# Design review: a minibinder for an Aspergillaceae PPPDE domain-containing protein

The starting design is a 93-residue minibinder that meets its target, a PPPDE domain-containing protein from Aspergillaceae, with two helices and a strand. All structures and binding outcomes here are computed, not measured.

Target: MDTNASTLLAYDISVNVYGRGDAALGDGPSHMGIAIYELGSSTCEMYHIRNPKDTDFIYDPRPQPMEDPVLRGRCELAIFSSQQKELVTRAVSKFGGDASNIPEYGVGNCQNWVENVIMMLERGGFVGRGEGAFWHGMINKSADFMRDRCIASG

Starting binder: SEDEKRIRDSSEKIAKDILEKFLKGTNGSAERTARLLKSLVAIVAPVLDEAEATGGRVVFPLNGVPLNLSDPVELGILKATKANLERFIKELE

This is the structural model for those sequences.
Amino acid sequence: MDTNASTLLAYDISVNVYGRGDAALGDGPSHMGIAIYELGSSTCEMYHIRNPKDTDFIYDPRPQPMEDPVLRGRCELAIFSSQQKELVTRAVSKFGGDASNIPEYGVGNCQNWVENVIMMLERGGFVGRGEGAFWHGMINKSADFMRDRCIASG
Amino acid sequence: SEDEKRIRDSSEKIAKDILEKFLKGTNGSAERTARLLKSLVAIVAPVLDEAEATGGRVVFPLNGVPLNLSDPVELGILKATKANLERFIKELE
Repeated sequence: MDTNASTLLAYDISVNVYGRGDAALGDGPSHMGIAIYELGSSTCEMYHIRNPKDTDFIYDPRPQPMEDPVLRGRCELAIFSSQQKELVTRAVSKFGGDASNIPEYGVGNCQNWVENVIMMLERGGFVGRGEGAFWHGMINKSADFMRDRCIASG
Repeated sequence: SEDEKRIRDSSEKIAKDILEKFLKGTNGSAERTARLLKSLVAIVAPVLDEAEATGGRVVFPLNGVPLNLSDPVELGILKATKANLERFIKELE
């Protein structure tokens, strides 16, 4: 193996959906986040908002495993070069770092935030046309509803 | 030849595995899958250009398969994989 060779990478971006999210069964909404990861990786960078005290949401990007016992599925949105991934990561970080983009607890949730990230990425040409409207339609739907339309268990 | 067989067999397997992964990752959407494949092909093309310019001093881990582009067989595998992905795009469209 050539230890001096450069390594070039391809990256995926997906929407990840955690938890059943079935209001008819008494659940709160599924947790949703944007995962960015090397093609084939077992880990990702998760971009999401969370409310760990069941109050105000916080922007909380973090590394985590691709596999998770409560992951109900994911939908791959785009493939990026290293350069595109860097631009996307900066854009998402700027968006998440702006408190005005974080919905008020009780008015919106993590899924609203994800849809807004997708709209921003769509405007920038990083994801396909219509993705924002599509994910708007998934807000507060159950994971099973989403599985029938876009997410696949993995 | 033996090298040509290895290139064909490996490139077909890699391309098929990627197609199946993207079909799974898009819940069978031909439109979304073609979009992902086009994006990947657009990334592979400049990797091949860089390999040519540097005499193959590039390693490209394609879907978990590290391809050392200083090896003519592995370079051939990447070229043939790209061609197979392009064929899949046409079939989905």

The binder's first strand pairs with target Ser6 and Leu8. Its second helix lies across target Ala78 to Ser81 and forms salt bridges with Glu131, while its first helix reaches target Glu76 and Ile79. Every substitution is in the binder, and each trial is compared with the incumbent, the best design so far.

Trial 1. Leucine replaces Arg35, which pairs with target Glu131; asparagine replaces Leu36, which rests on target Ala78 and Ile79; and glutamine replaces Val58, which touches target Leu8. The variant is predicted to bind worse, and no reliable pose emerges. Making two hydrophobic contacts polar may be the cost, though no substitution is isolated.

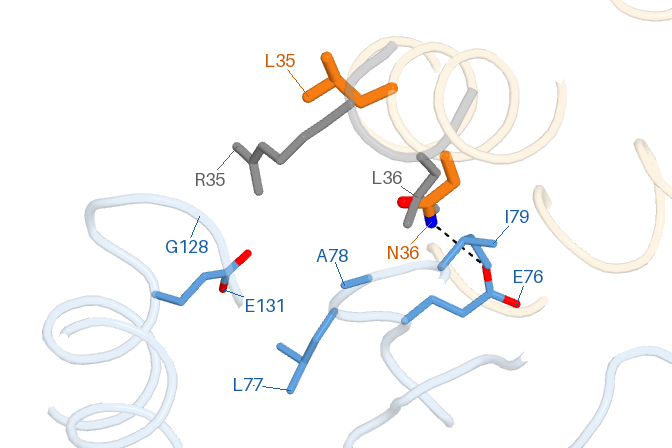
Binder Asn36 and Leu35 near target Ala78, Ile79 and Glu131, with old side chains gray, new ones orange and target residues blue. Throughout, dashed lines are the polar contacts of just the one model drawn; the text follows the consensus of the predictions, so the two can differ.

Trial 2. Aspartate replaces Ile43, which contacts target Ile79 to Ser81, and alanine replaces Val58, beside target Leu8. The expected effect on affinity is severely detrimental. The pose is uncertain, but burying a carboxylate while trimming a nonpolar contact would plausibly be costly.

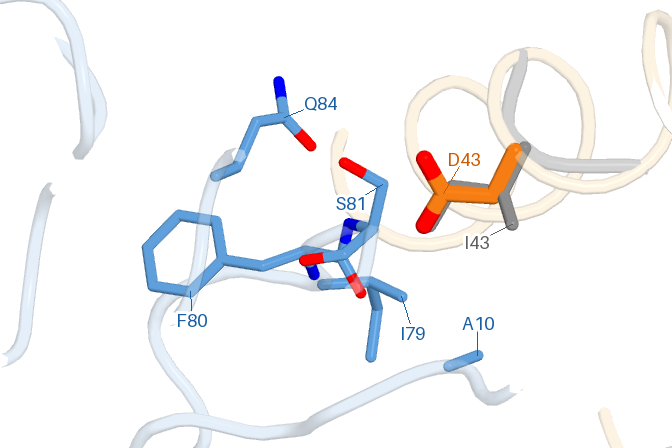
Aspartate in place of Ile43, overlaid on the incumbent's pose near target Ile79, Phe80 and Ser81.

Trial 3. Glutamine replaces Gly25, whose backbone hydrogen-bonds to that of target Glu76. Predicted binding comes out weaker, with no dependable pose. So close a backbone approach may leave little room for a side chain.

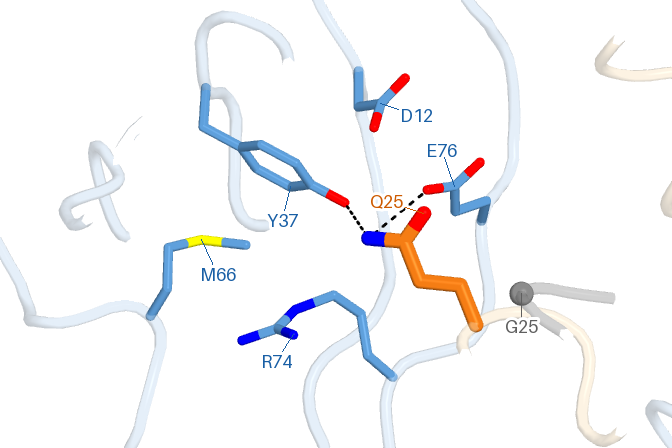
Glutamine in place of Gly25, near target Arg74 and Glu76.

Trial 4. Histidine replaces Glu50, which only grazes target Ser6 and Leu8. The variant is modelled as a worse binder and cannot be placed with confidence. Those faint contacts do not explain the loss.

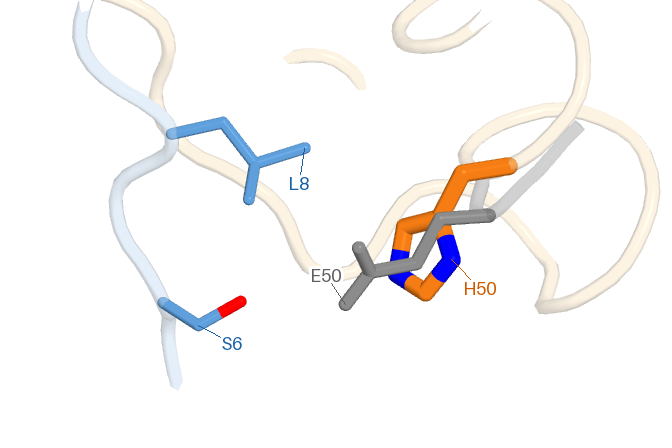
Histidine in place of Glu50, near target Ser6 and Leu8.

Trial 5. Glutamine replaces Arg57 and leucine replaces Val59, both bonded through the backbone to target Ser6, and Val59 also to Leu8. Predicted binding holds steady, so the incumbent stays. The hydrogen bonds persist and Gln57 touches target Ala5, suggesting that the pairing depends mainly on backbone.

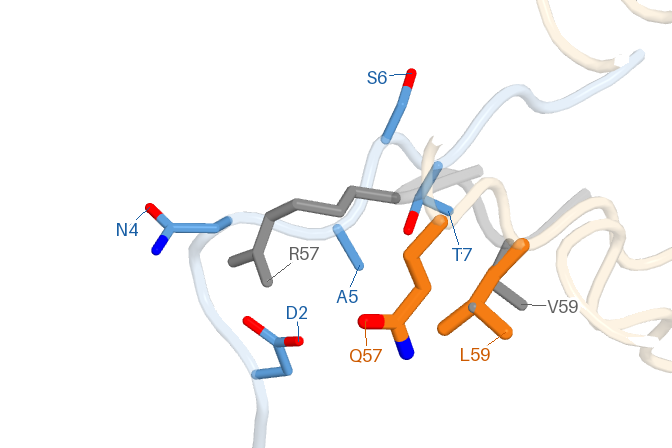
Binder Gln57 and Leu59 beside target Ala5, Ser6 and Thr7.

Trial 6. Valine replaces Thr26, which brushes target Glu76 and Cys150; leucine replaces Asn27, which hydrogen-bonds to the target's Arg147 backbone; and tryptophan replaces Arg32, a salt-bridge partner of target Glu131. The computed effect on binding is negative, and the pose is unresolved. Neither leucine nor tryptophan can reproduce the polar link it displaces, a likely cause.

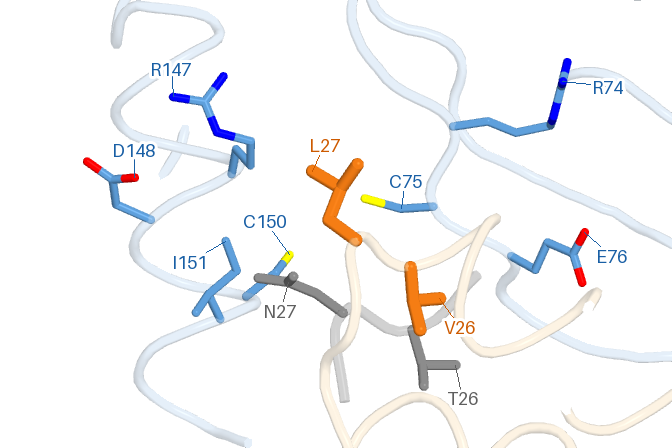
Binder Val26 and Leu27 near target Glu76, Arg147 and Cys150.

Trial 7. Valine replaces Leu40, lightly touching target Ala10 and Ile79; alanine replaces Val58, on target Leu8; and glutamine replaces Pro61, on target Thr7. This variant is expected to bind worse and has no trustworthy pose. Thinner packing or a looser loop could be responsible.

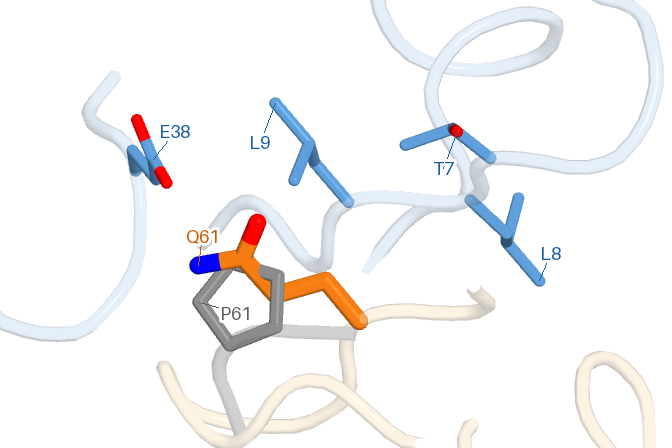
Glutamine in place of Pro61, near target Thr7, Leu8 and Leu9.

Trial 8. Arginine replaces Lys21, which just reaches target Leu39 and Glu76, and aspartate replaces Glu52, which has no stable target contact. The predicted effect on affinity is strongly beneficial, and this becomes the incumbent. Arg21 forms a salt bridge with target Glu76, while Asp52 stays off the interface. Arginine's longer reach and broad charged group offer a likely explanation, although the two substitutions are not tested separately.

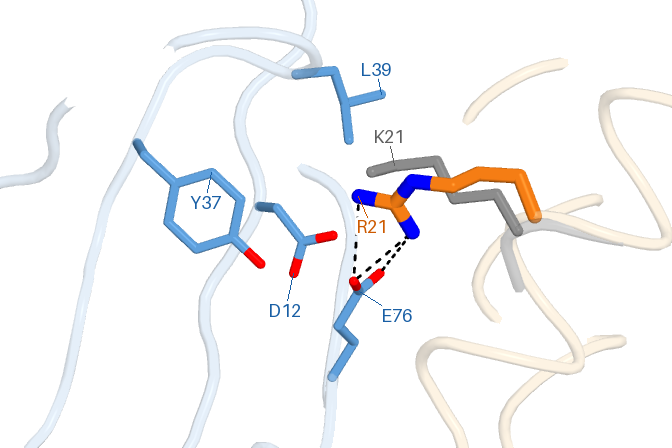
Arginine in place of Lys21, near target Leu39 and Glu76.

Trial 9. Glutamate replaces Leu36, which sits on target Ala78 and Ile79. Modelled binding comes out far weaker, with no settled pose. This nonpolar patch probably cannot compensate for stripping water from a charge.

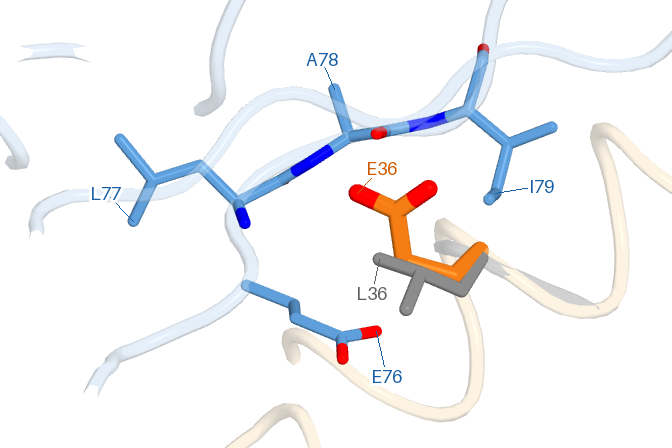
Glutamate in place of Leu36, overlaid on the incumbent's pose near target Glu76 to Ile79.

Trial 10. Glutamate replaces Arg6, which makes no lasting target contact; glutamine replaces Ser39, which touches target Ile79 and bonds to its backbone; and leucine replaces Ile43, now against target Ala10 and Ser81. The variant is predicted to be a better binder, and all three carry forward. Gln39 keeps the hydrogen bond and adds target Ala78, Leu43 adds target Phe80, and Glu6 remains uninvolved. Fuller packing may help, but the credit cannot be divided.

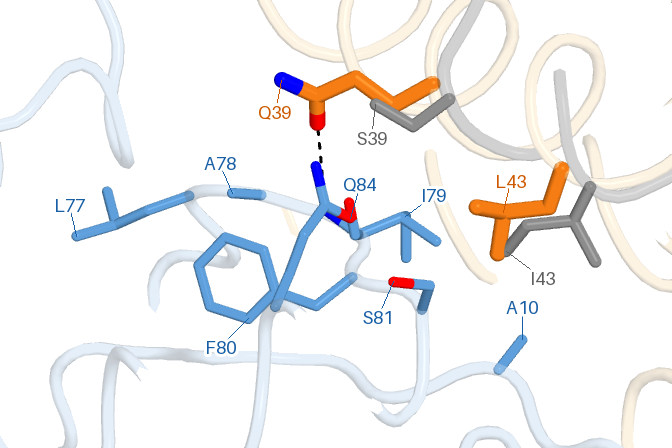
Binder Gln39 and Leu43 near target Ala10 and Ala78 to Ser81.

Trial 11. Glycine replaces Gln39, which lies against target Ala78 and Ile79 and bonds to the latter's backbone. Predicted binding improves, giving a new incumbent. Gly39 hardly meets target Ile79, but binder Arg32 gains contact with target Phe134. Removing the side chain may let the helix settle differently; the hydrogen bond appears dispensable.

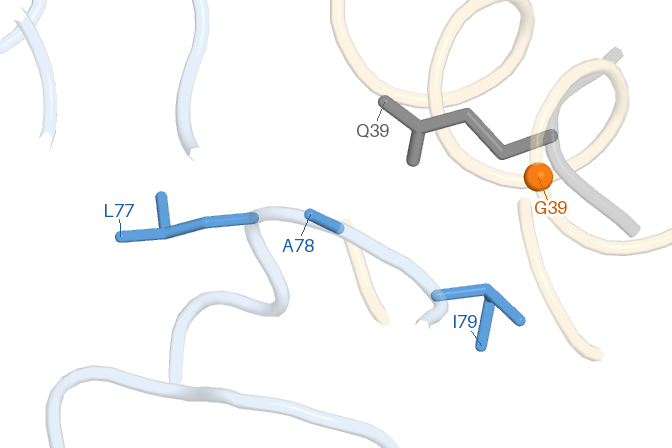
Glycine in place of Gln39, near target Leu77, Ala78 and Ile79.

Trial 12. Leucine replaces Arg35, which now bonds to the target's Gly125 backbone and rests on Val127 and Gly128. The computed effect on binding is neutral, and the incumbent stands. Leu35 only skims target Leu77, Ala78, Val127 and Gly128, so arginine seems to contribute little here. That hints that the other substitutions drive the loss in trial 1, though the background differs.

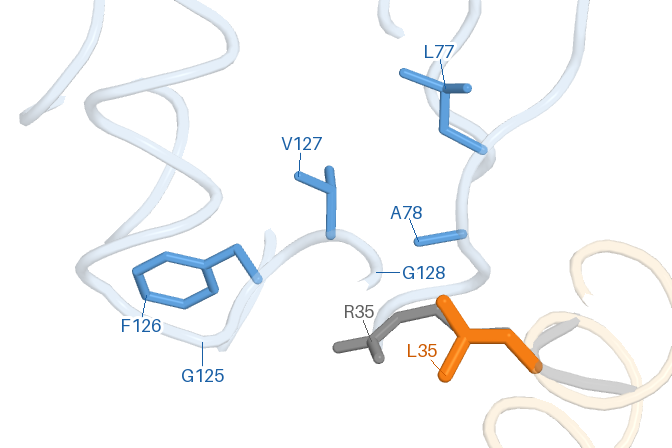
Leucine in place of Arg35, near target Gly125, Val127 and Gly128.

Trial 13. Aspartate replaces Asn27, bonded to the backbones of target Arg147 and Ile151; lysine replaces Arg32, which pairs with target Glu131 and contacts Cys75, Leu77 and Phe134; and isoleucine replaces Val59, in the paired strand. The variant is predicted to bind far worse, without a credible pose. Aspartate lacks asparagine's hydrogen-bond donor and lysine lacks arginine's flat packing surface, so either could matter.

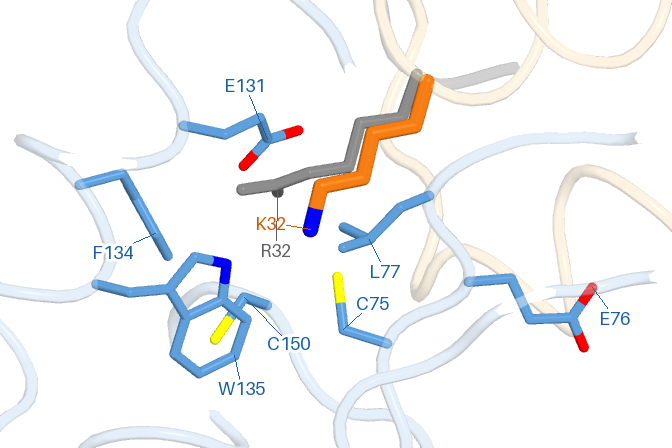
Lysine in place of Arg32, overlaid on the incumbent's pose near target Cys75, Leu77, Glu131 and Phe134.

Trial 14. Serine replaces Gly25, backbone-bonded to target Glu76, and asparagine replaces Arg57, which touches target Asp2 and Ala5 and pairs with Ser6. The expected effect on affinity is detrimental. Asn57 keeps the pairing but loses Asp2. Ser25 hydrogen-bonds to target Glu76, yet the backbone-to-backbone bond disappears, as does packing of binder Thr26 on Glu76 and binder Asn27 on target Ile151. Together with trial 3, this suggests crowding at position 25.

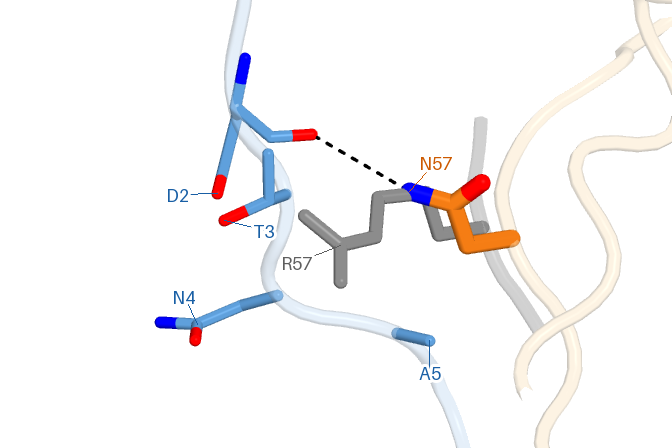
Asparagine in place of Arg57, near target Asp2 to Ala5.

Trial 15. Methionine replaces Leu36, which spans target Glu76 to Ile79; lysine replaces Leu43, on target Ala10 and Ser81; and serine replaces Leu62, on target Leu39. Predicted binding comes out far weaker, and the pose is indeterminate. As in trial 2, a charge at position 43 is a suspect, but two other packing contacts change with it.

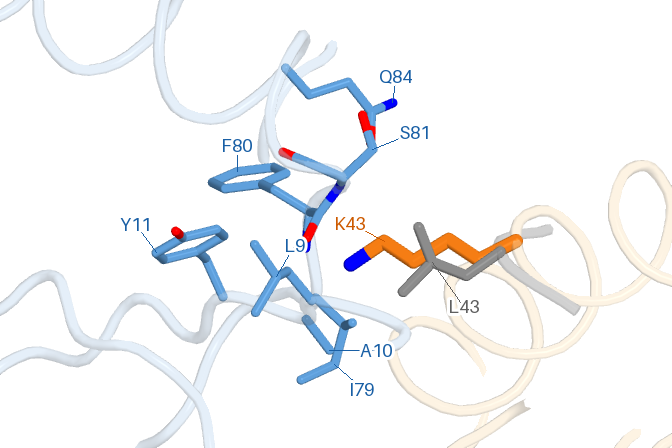
Lysine in place of Leu43, overlaid on the incumbent's pose near target Ala10, Phe80 and Ser81.

Trial 16. Valine replaces Arg57, which contacts target Asp2 and Ala5 and pairs with Ser6. The variant is modelled as about equal to the incumbent, which is retained. Val57 keeps the Ala5 contact and the backbone bond, again suggesting that this side chain matters little.

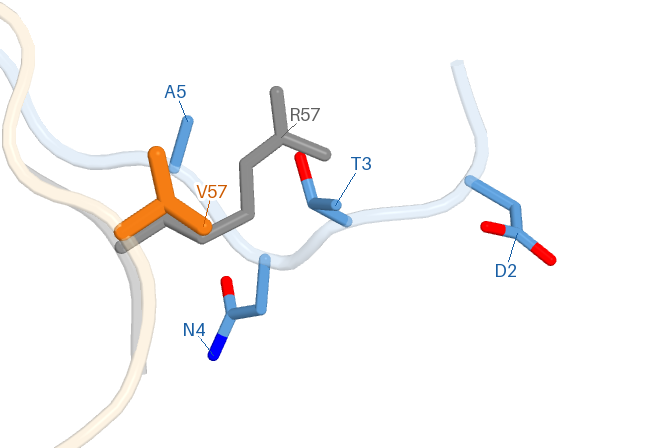
Valine in place of Arg57, near target Asp2 to Ala5.

The best design is that of trial 11, with a confidently modelled interface and far better predicted binding than the start. It differs by Glu6, Arg21, Gly39, Leu43 and Asp52.

Final binder: SEDEKEIRDSSEKIAKDILERFLKGTNGSAERTARLLKGLVALVAPVLDEADATGGRVVFPLNGVPLNLSDPVELGILKATKANLERFIKELE

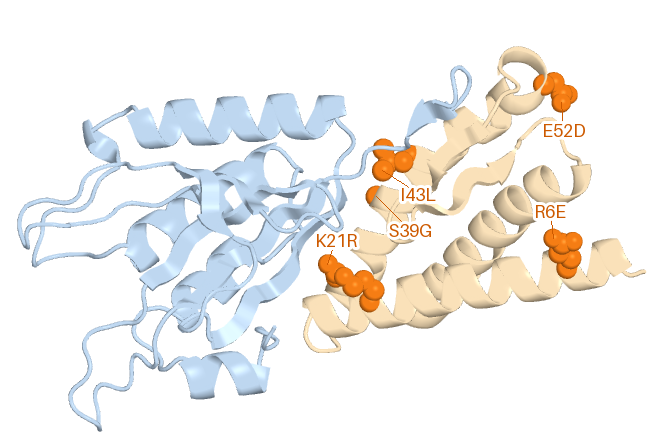
The final complex, with the target pale blue, the binder pale orange and side chains that differ from the start as orange spheres.

Against this target, the predictions favor a hydrophobic center with polar anchors around it. The center is binder Leu36 on target Glu76 to Ile79, supported by binder Phe22 on Ile79 and binder Leu43 on Ala10 and Ser81. The favored anchors are binder Arg21 and Arg32, facing target Glu76 and Glu131, and binder Asn27, bonding to the target backbone at Arg147 and Ile151, though each is only varied alongside other substitutions. Glycine is preferred at binder positions 25 and 39. The binder strand should keep its backbone pairing with target Ser6 and Leu8, and probably Val58 against Leu8, while binder positions 35 and 57 tolerate change. The predictions argue against a negative charge at binder position 36, a side chain at 25, histidine at 50 and, less certainly, either charge at 43.